Minibinder design against a Pseudomonadota hydroxylase

The target was a hydroxylase from Pseudomonadota, with this sequence: MFYQPELFPMIPAVAHGWETILRELDELAQAAFIKWPETNIYDGNWTVFPLFKAEQRVEQNCLLCPETTRLLETVPGLVNAGFSSLAPGTYIGPHYGYTNEVLRCHIGLKPSENCAIRVGPDVRSWSAGSCLVFDDTTEHEAWNRGTKTRVVLLFDFKRDPSRTVTFPAEFHTY

The starting design was a 79-residue minibinder: SEGLTLEERAEKIIKEKLPIVLEALKNGDEETFFENFFEMYVYVNSAEEFKKVMKLAREHGLDEKKIKILQRLFFIGFK

Co-folded model of the target and the binder:
Amino acid sequence: MFYQPELFPMIPAVAHGWETILRELDELAQAAFIKWPETNIYDGNWTVFPLFKAEQRVEQNCLLCPETTRLLETVPGLVNAGFSSLAPGTYIGPHYGYTNEVLRCHIGLKPSENCAIRVGPDVRSWSAGSCLVFDDTTEHEAWNRGTKTRVVLLFDFKRDPSRTVTFPAEFHTY
Amino acid sequence: SEGLTLEERAEKIIKEKLPIVLEALKNGDEETFFENFFEMYVYVNSAEEFKKVMKLAREHGLDEKKIKILQRLFFIGFK
């Protein structure tokens, strides 16, 4: 299920800065991105560039993206944030997030044709500056069947900013 | 930790926490692992740092099943 972004006033506010975010993304070296290490759940090339983890700044990376960091810091209850990049031919198989205490937002930065995410029965695509908001504890998968690399700004924010997010306490998969 | 550079702070926390995290994972000690993992997690932020941690995990004697658990948890917020 996808939520209407307008239910969360900070999301349109961050999305309005998408051109500035893209400018900072374009200045990053490809070597600064981290290849997703669980190679059994995807085909192709999936890389990430973290900006916030577990409510804390990734300071080296935030220094490279000061305007993106400033925008993200306006999000109440921000937990995780970063760039997520799918090269052409990449498929991320069905999986689940670890908590429904957050919602996930994607802001489209570099779209590609034939590129989409499925969350439960619903399928959506990205365009430049667009917003998707969803509960990632619903089964989801994503693909880039296009010819260009797809990049989004991804961030997780608390449904209730006054509460603490429950971290995993068991080794089994999420 | 105050007054330390970003690099010095990360090195201090990783040096302190990583041996505890790896031993707990090797022994299946979930409580000890999760009490320490997320404090360290925020300081492993580059491909080079991640490769170093994985090398140390294998040197600690973790089998591939436990290596996959560690890989999954290090990137849990971006999946």

All structures and binding changes described here were predicted by computer, and none was measured.

The first candidate carried A24I, in the binder's first helix, where Ala24 had no consistent contact with the target. Variant A24I showed a large loss in predicted affinity. Ile24 made no lasting contact either, and binder Glu30 came away from target Glu170. The contacts explained little, though the bulkier side chain may have disturbed the binder's own packing. The starting design remained the running best.

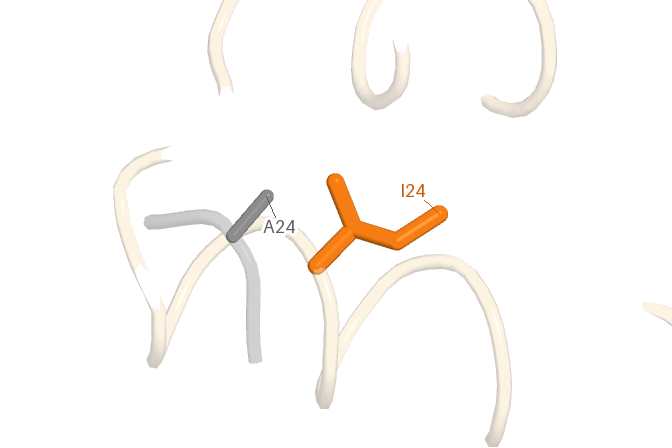
A24I on the binder, with the old side chain gray and the new one orange; target residues are blue in the close-ups, but none is near enough to appear here. These views use one predicted model apiece and draw its polar contacts as dashes; the text counts only contacts that most of the models share.

R72P replaced an arginine in the binder's fourth helix that lay against target Glu38 and Thr173 and hydrogen-bonded to the latter. Once R72P was made, the predicted interaction was badly undermined. Pro72 only grazed Glu38, and binder Glu30 lost its hydrogen bond to the backbone of target Phe171. Proline lacks arginine's reach and charge, and it probably also strained the helix.

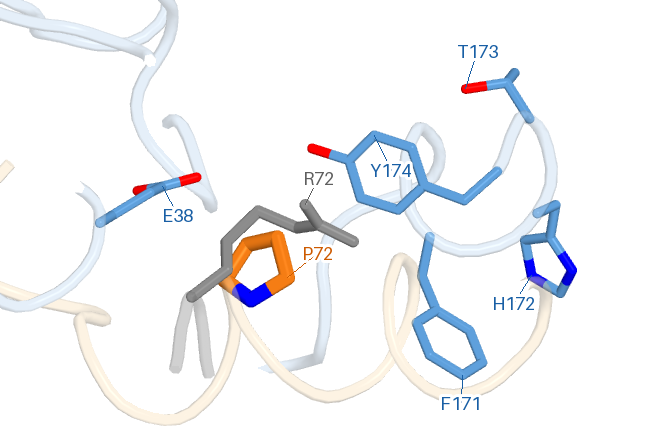
R72P with target Glu38 and residues Phe171 through Tyr174.

F33V changed a second-helix phenylalanine that rested on target Phe171. With F33V on the binder, predicted binding was far down against the running best. Val33 held no stable contact with the target, and binder Phe34 left target Pro168. Valine was likely too short to stand in for a contact between two aromatic rings.

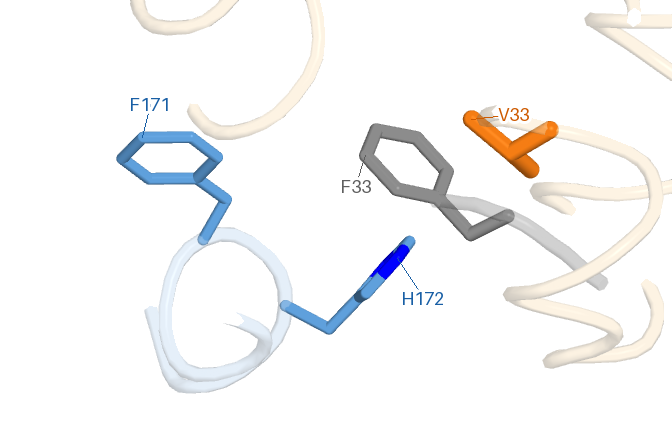
F33V with target Phe171 and His172.

The next candidate combined two loop replacements, N45L and F78D. Binder Asn45 had hydrogen-bonded to target Lys53 and touched Val58, while binder Phe78 sat among target Trp36, Pro50, Lys53 and Ala81. The pair probably left the binder holding the target far less tightly, according to the prediction. The complex could not be modelled reliably. Losing a hydrogen-bonding amide and putting a charge into a largely nonpolar site were both plausible causes, and they could not be separated.

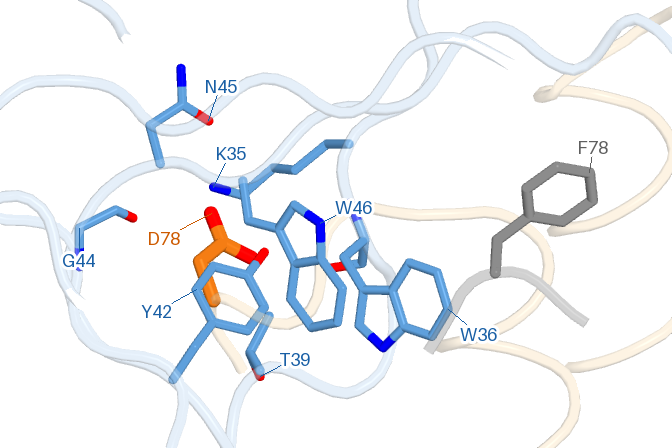
F78D overlaid on the earlier design's pose, with target residues including Lys35, Trp36, Tyr42 and Trp46.

F33L returned to the binder ring that met target Phe171. Variant F33L came out with a steep drop in computed affinity. Leu33 found no regular partner, and binder Leu25 and Glu30 also lost contacts with Phe171, although binder Arg72 gained a salt bridge to target Glu170. Since leucine failed as valine had, hydrophobicity alone seemed insufficient, and the ring's size or flat shape probably mattered.

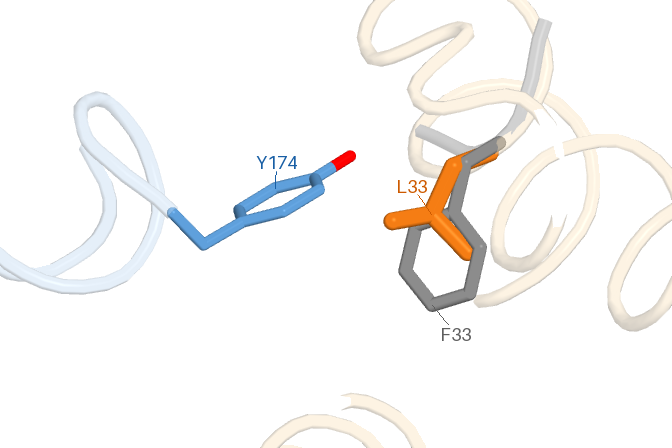
F33L with target Tyr174, the old binder overlaid on the new pose.

E30Y and F34W were made together in the second helix. Binder Glu30 had touched target Glu170 and Phe171 and hydrogen-bonded to the Phe171 backbone, and binder Phe34 had lain along target Pro168 through Phe171. Once both were made, the modelled interaction was greatly weakened. Tyr30 had no persistent contact, while Trp34 met target Phe167 and Phe171. The larger rings may have fitted poorly against the target's C-terminal tail, but neither could be blamed individually.

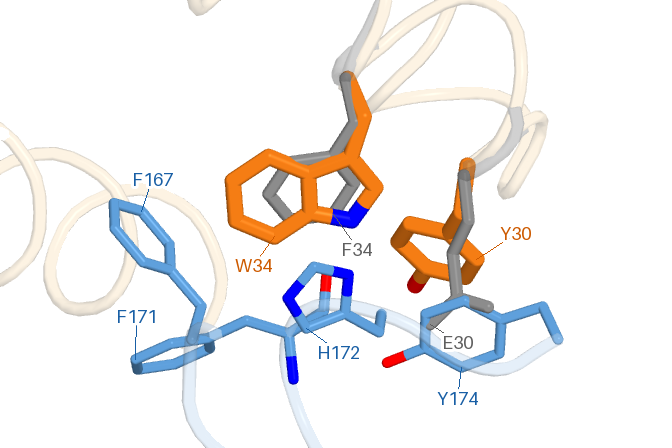
E30Y and F34W with target Phe167, Phe171, His172 and Tyr174, the old binder overlaid on the new pose.

G77H and K79F altered the binder's C-terminal loop, where the backbones of both Gly77 and Lys79 hydrogen-bonded to target Arg104. Lys79 also lay against target Trp36, Ile41 and His95, formed a salt bridge with Glu38 and hydrogen-bonded to the Tyr174 backbone. With these replacements on the binder, predicted binding fell far below the running best. No trustworthy arrangement of the complex emerged. Histidine may have crowded a spot suited to glycine, and phenylalanine could not form the salt bridge, so either might have been responsible.

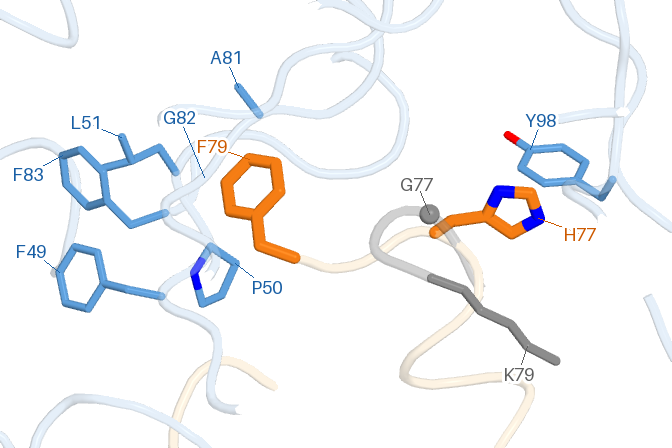
G77H and K79F overlaid on the earlier design's pose, with target residues including Phe49, Pro50, Phe83 and Tyr98.

Y41L replaced a second-helix tyrosine that touched target Lys53 and Ala54 and hydrogen-bonded to Lys53 through its own backbone. Y41L probably left the binder holding the target less tightly, by the computed comparison. Leu41 still touched Lys53 but lost Ala54 and the hydrogen bond, and binder Glu30 shifted toward target His172. The smaller side chain likely covered this patch less well than the ring. The starting design was still the running best.

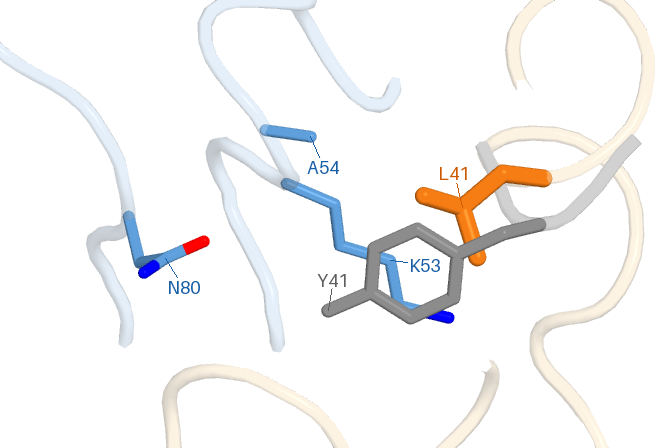
Y41L with target Lys53, Ala54 and Asn80.

E30D shortened the binder glutamate that touched target Glu170 and Phe171 and hydrogen-bonded to the Phe171 backbone. Variant E30D showed a gain in predicted affinity and became the running best. Asp30 kept both interactions with Phe171 but no longer touched Glu170. Elsewhere, binder Phe78 gained target Asn80 and binder Phe34 lost target Pro168. The shorter acid may have preserved the hydrogen bond while easing repulsion from the negatively charged Glu170.

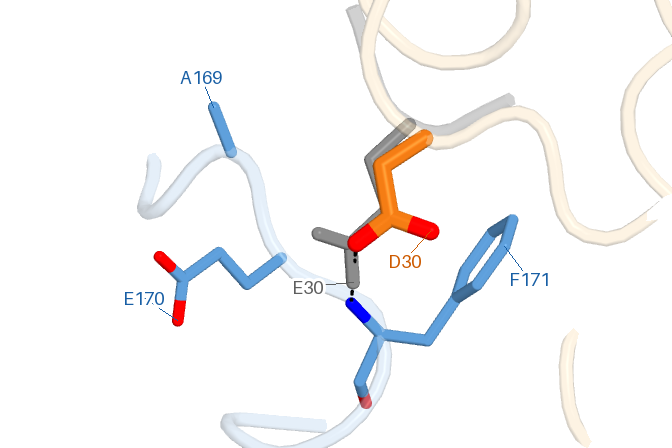
E30D with target Ala169, Glu170 and Phe171.

F38L and K79R were then added to the E30D design. Binder Phe38, in the second helix, touched target Phe167, and binder Lys79 lay against target Trp36, Ile41 and His95, with a salt bridge to Glu38 and a backbone hydrogen bond to Arg104. Once the two were made, the predicted interaction was severely undermined, and they were not kept. Leu38 still met Phe167, while Arg79 retained those lysine contacts and added a hydrogen bond to the backbone of target Tyr96. The contacts did not account for the loss.

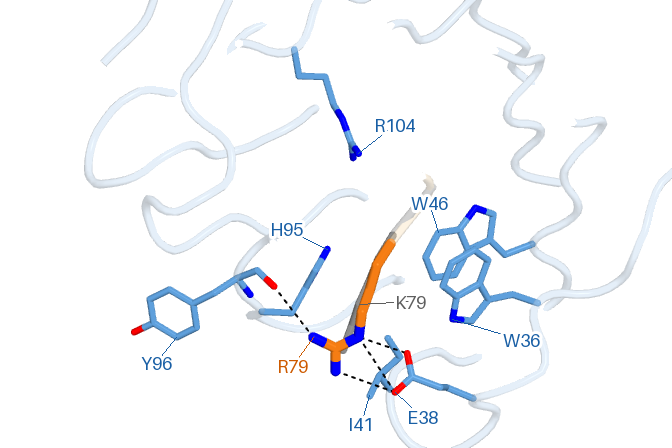
K79R with target residues including Trp36, Glu38, His95, Tyr96 and Arg104.

I76P changed a residue in the binder's C-terminal loop that nestled against target Tyr98 and Tyr174. With I76P on the binder, expected binding was sharply down from the running best. The prediction gave no dependable placement for this candidate. Proline removed a branched nonpolar side chain and restricted the backbone, which may have misdirected the neighboring binder residues Gly77, Phe78 and Lys79.

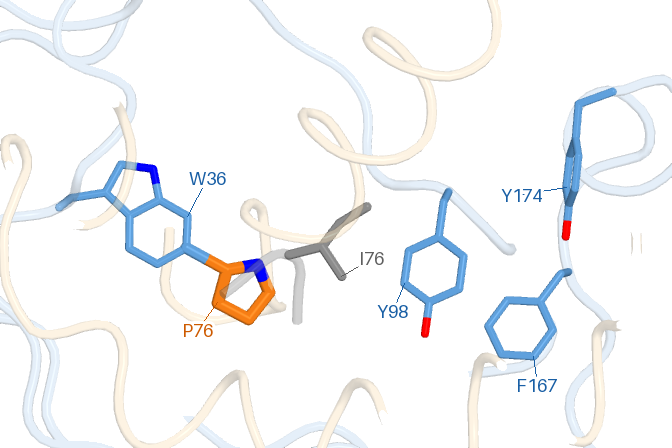
I76P with target Trp36, Tyr98, Phe167 and Tyr174.

Y41I revisited the binder tyrosine that touched target Lys53 and Ala54 and made a backbone hydrogen bond to Lys53. In the prediction, Y41I probably left the binder gripping the target much less tightly. Ile41 kept only the packing against Lys53. Binder Phe34 lost target Phe171, and binder Leu25 and Asp30 picked up target Thr173, suggesting that the tail had shifted. Like leucine, isoleucine seemed a poor substitute for the broad ring.

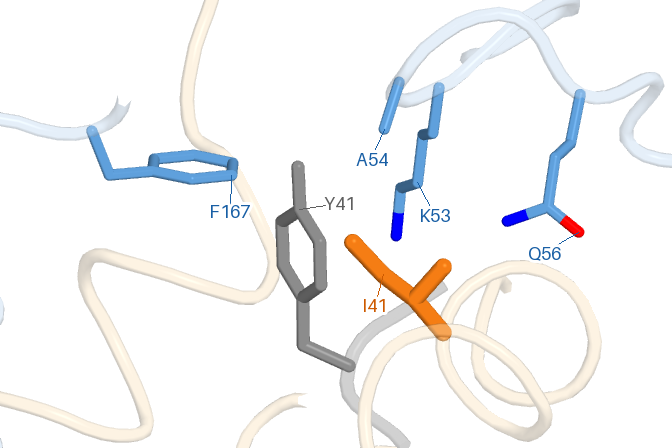
Y41I with target Lys53, Ala54, Gln56 and Phe167.

F33Q put a polar side chain in place of the binder ring resting on target Phe171. Variant F33Q suffered a large loss in modelled affinity. Gln33 merely brushed target Tyr174, which binder Arg72 and Leu73 no longer touched. Valine, leucine and glutamine had now all given up the Phe171 contact, supporting the inference that this position needed an aromatic ring.

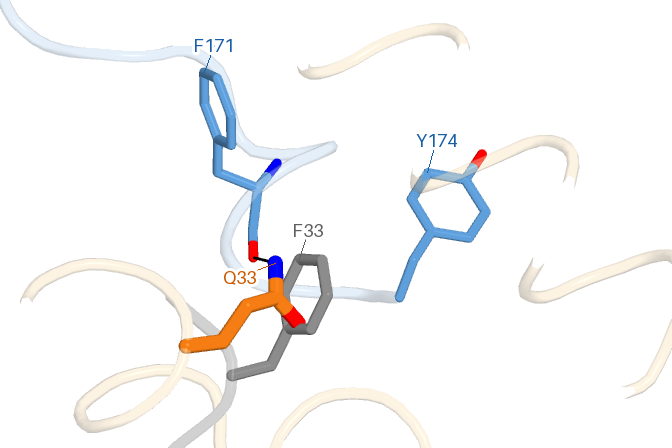
F33Q with target Phe171 and Tyr174.

L73K replaced a leucine in the binder's fourth helix that leaned on target Tyr174 in the running best. Once L73K was made, the computed interaction was much weaker. Lys73 touched target Phe171 and hydrogen-bonded to the backbones of Glu170 and Phe171, while binder Asn45 lost its hydrogen bond to target Lys53. The new bonds may not have repaid the cost of placing a charge among nonpolar groups. The E30D design remained the running best.

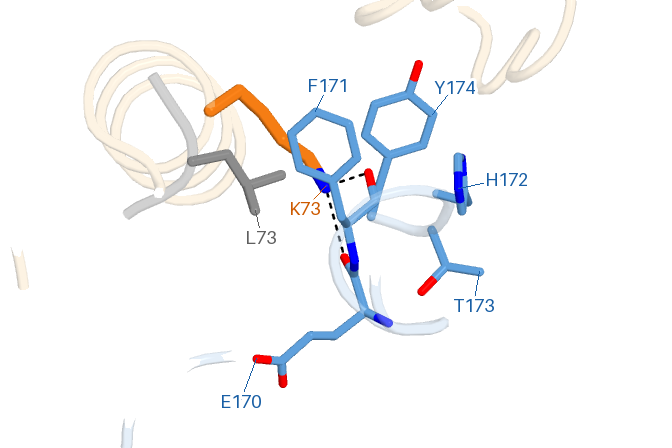
L73K with target residues Glu170 through Tyr174.

Another candidate paired F38L with Q71G. Binder Phe38 touched target Phe167, and binder Gln71, in the fourth helix, touched target Pro37. With F38L and Q71G on the binder, predicted binding was up, and both joined E30D in the running best. Leu38 kept Phe167, whereas Gly71 scarcely reached Pro37. Binder Phe37 and Tyr41 gained contact with target Phe167, and binder Phe34 regained target Pro168, although Tyr41 lost target Ala54 and binder Leu73 lost target Tyr174. Closer packing around Phe167 may have helped, but neither replacement was tested alone. The result also made K79R the likelier cause of the earlier loss with F38L.

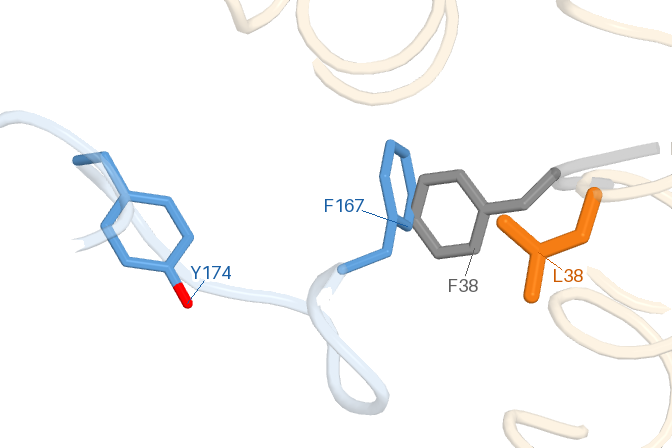
F38L with target Phe167 and Tyr174.

Y41I was tried on this new background, where binder Tyr41 touched target Lys53 and Phe167 and kept its backbone hydrogen bond to Lys53. Y41I probably left the binder attached far less tightly, as modelled, and it was dropped. Ile41 retained both interactions with Lys53 but missed Phe167, and binder Leu25 and Asp30 stopped packing against target Phe171. Because the hydrogen bond survived this time, the missing ring was the better common explanation for the losses at position 41.

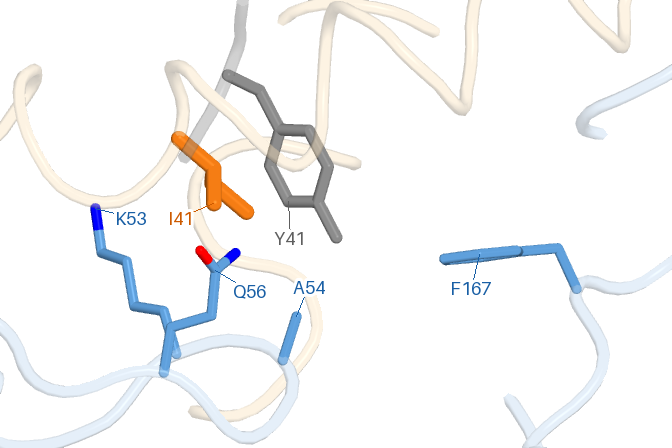
Y41I with target Lys53, Ala54, Gln56 and Phe167.

The best design overall carried E30D, F38L and Q71G and was predicted, with a confidently modelled interface, to bind better than the start: SEGLTLEERAEKIIKEKLPIVLEALKNGDDETFFENFLEMYVYVNSAEEFKKVMKLAREHGLDEKKIKILGRLFFIGFK

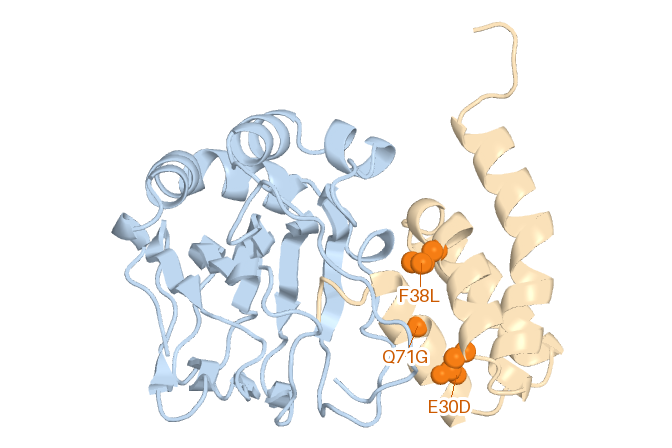
The whole final complex, with the target pale blue, the binder pale orange and the side chains that differ from the start as orange spheres.

The predictions favored a nonpolar, largely aromatic surface against the target's C-terminal tail. Target Phe171 was surrounded by binder Leu25, Asp30, Phe33, Phe34 and Ile69, and target Phe167 by binder Phe34, Phe37, Leu38, Tyr41 and Ile76. Within that surface they preferred phenylalanine at 33 and the shorter acid at 30, and accepted leucine at 38 alongside glycine at 71. Near target Lys53 they favored tyrosine at binder position 41, with Asn45 supplying a further hydrogen bond.

The binder's C-terminal end fared best with Arg72 near target Glu38, nonpolar side chains at 73 and 76, and its last three residues intact, though those three were only changed in paired replacements. Gly77 and Lys79 offered their backbones to target Arg104, Phe78 supplied a ring beside target Pro50 and Ala81, and Lys79 paired its charge with Glu38. The predictions argued against proline at 72 or 76, isoleucine at 24, lysine at 73, and giving up the ring at 33 or 41. Added hydrogen bonds were not in themselves enough to raise predicted affinity.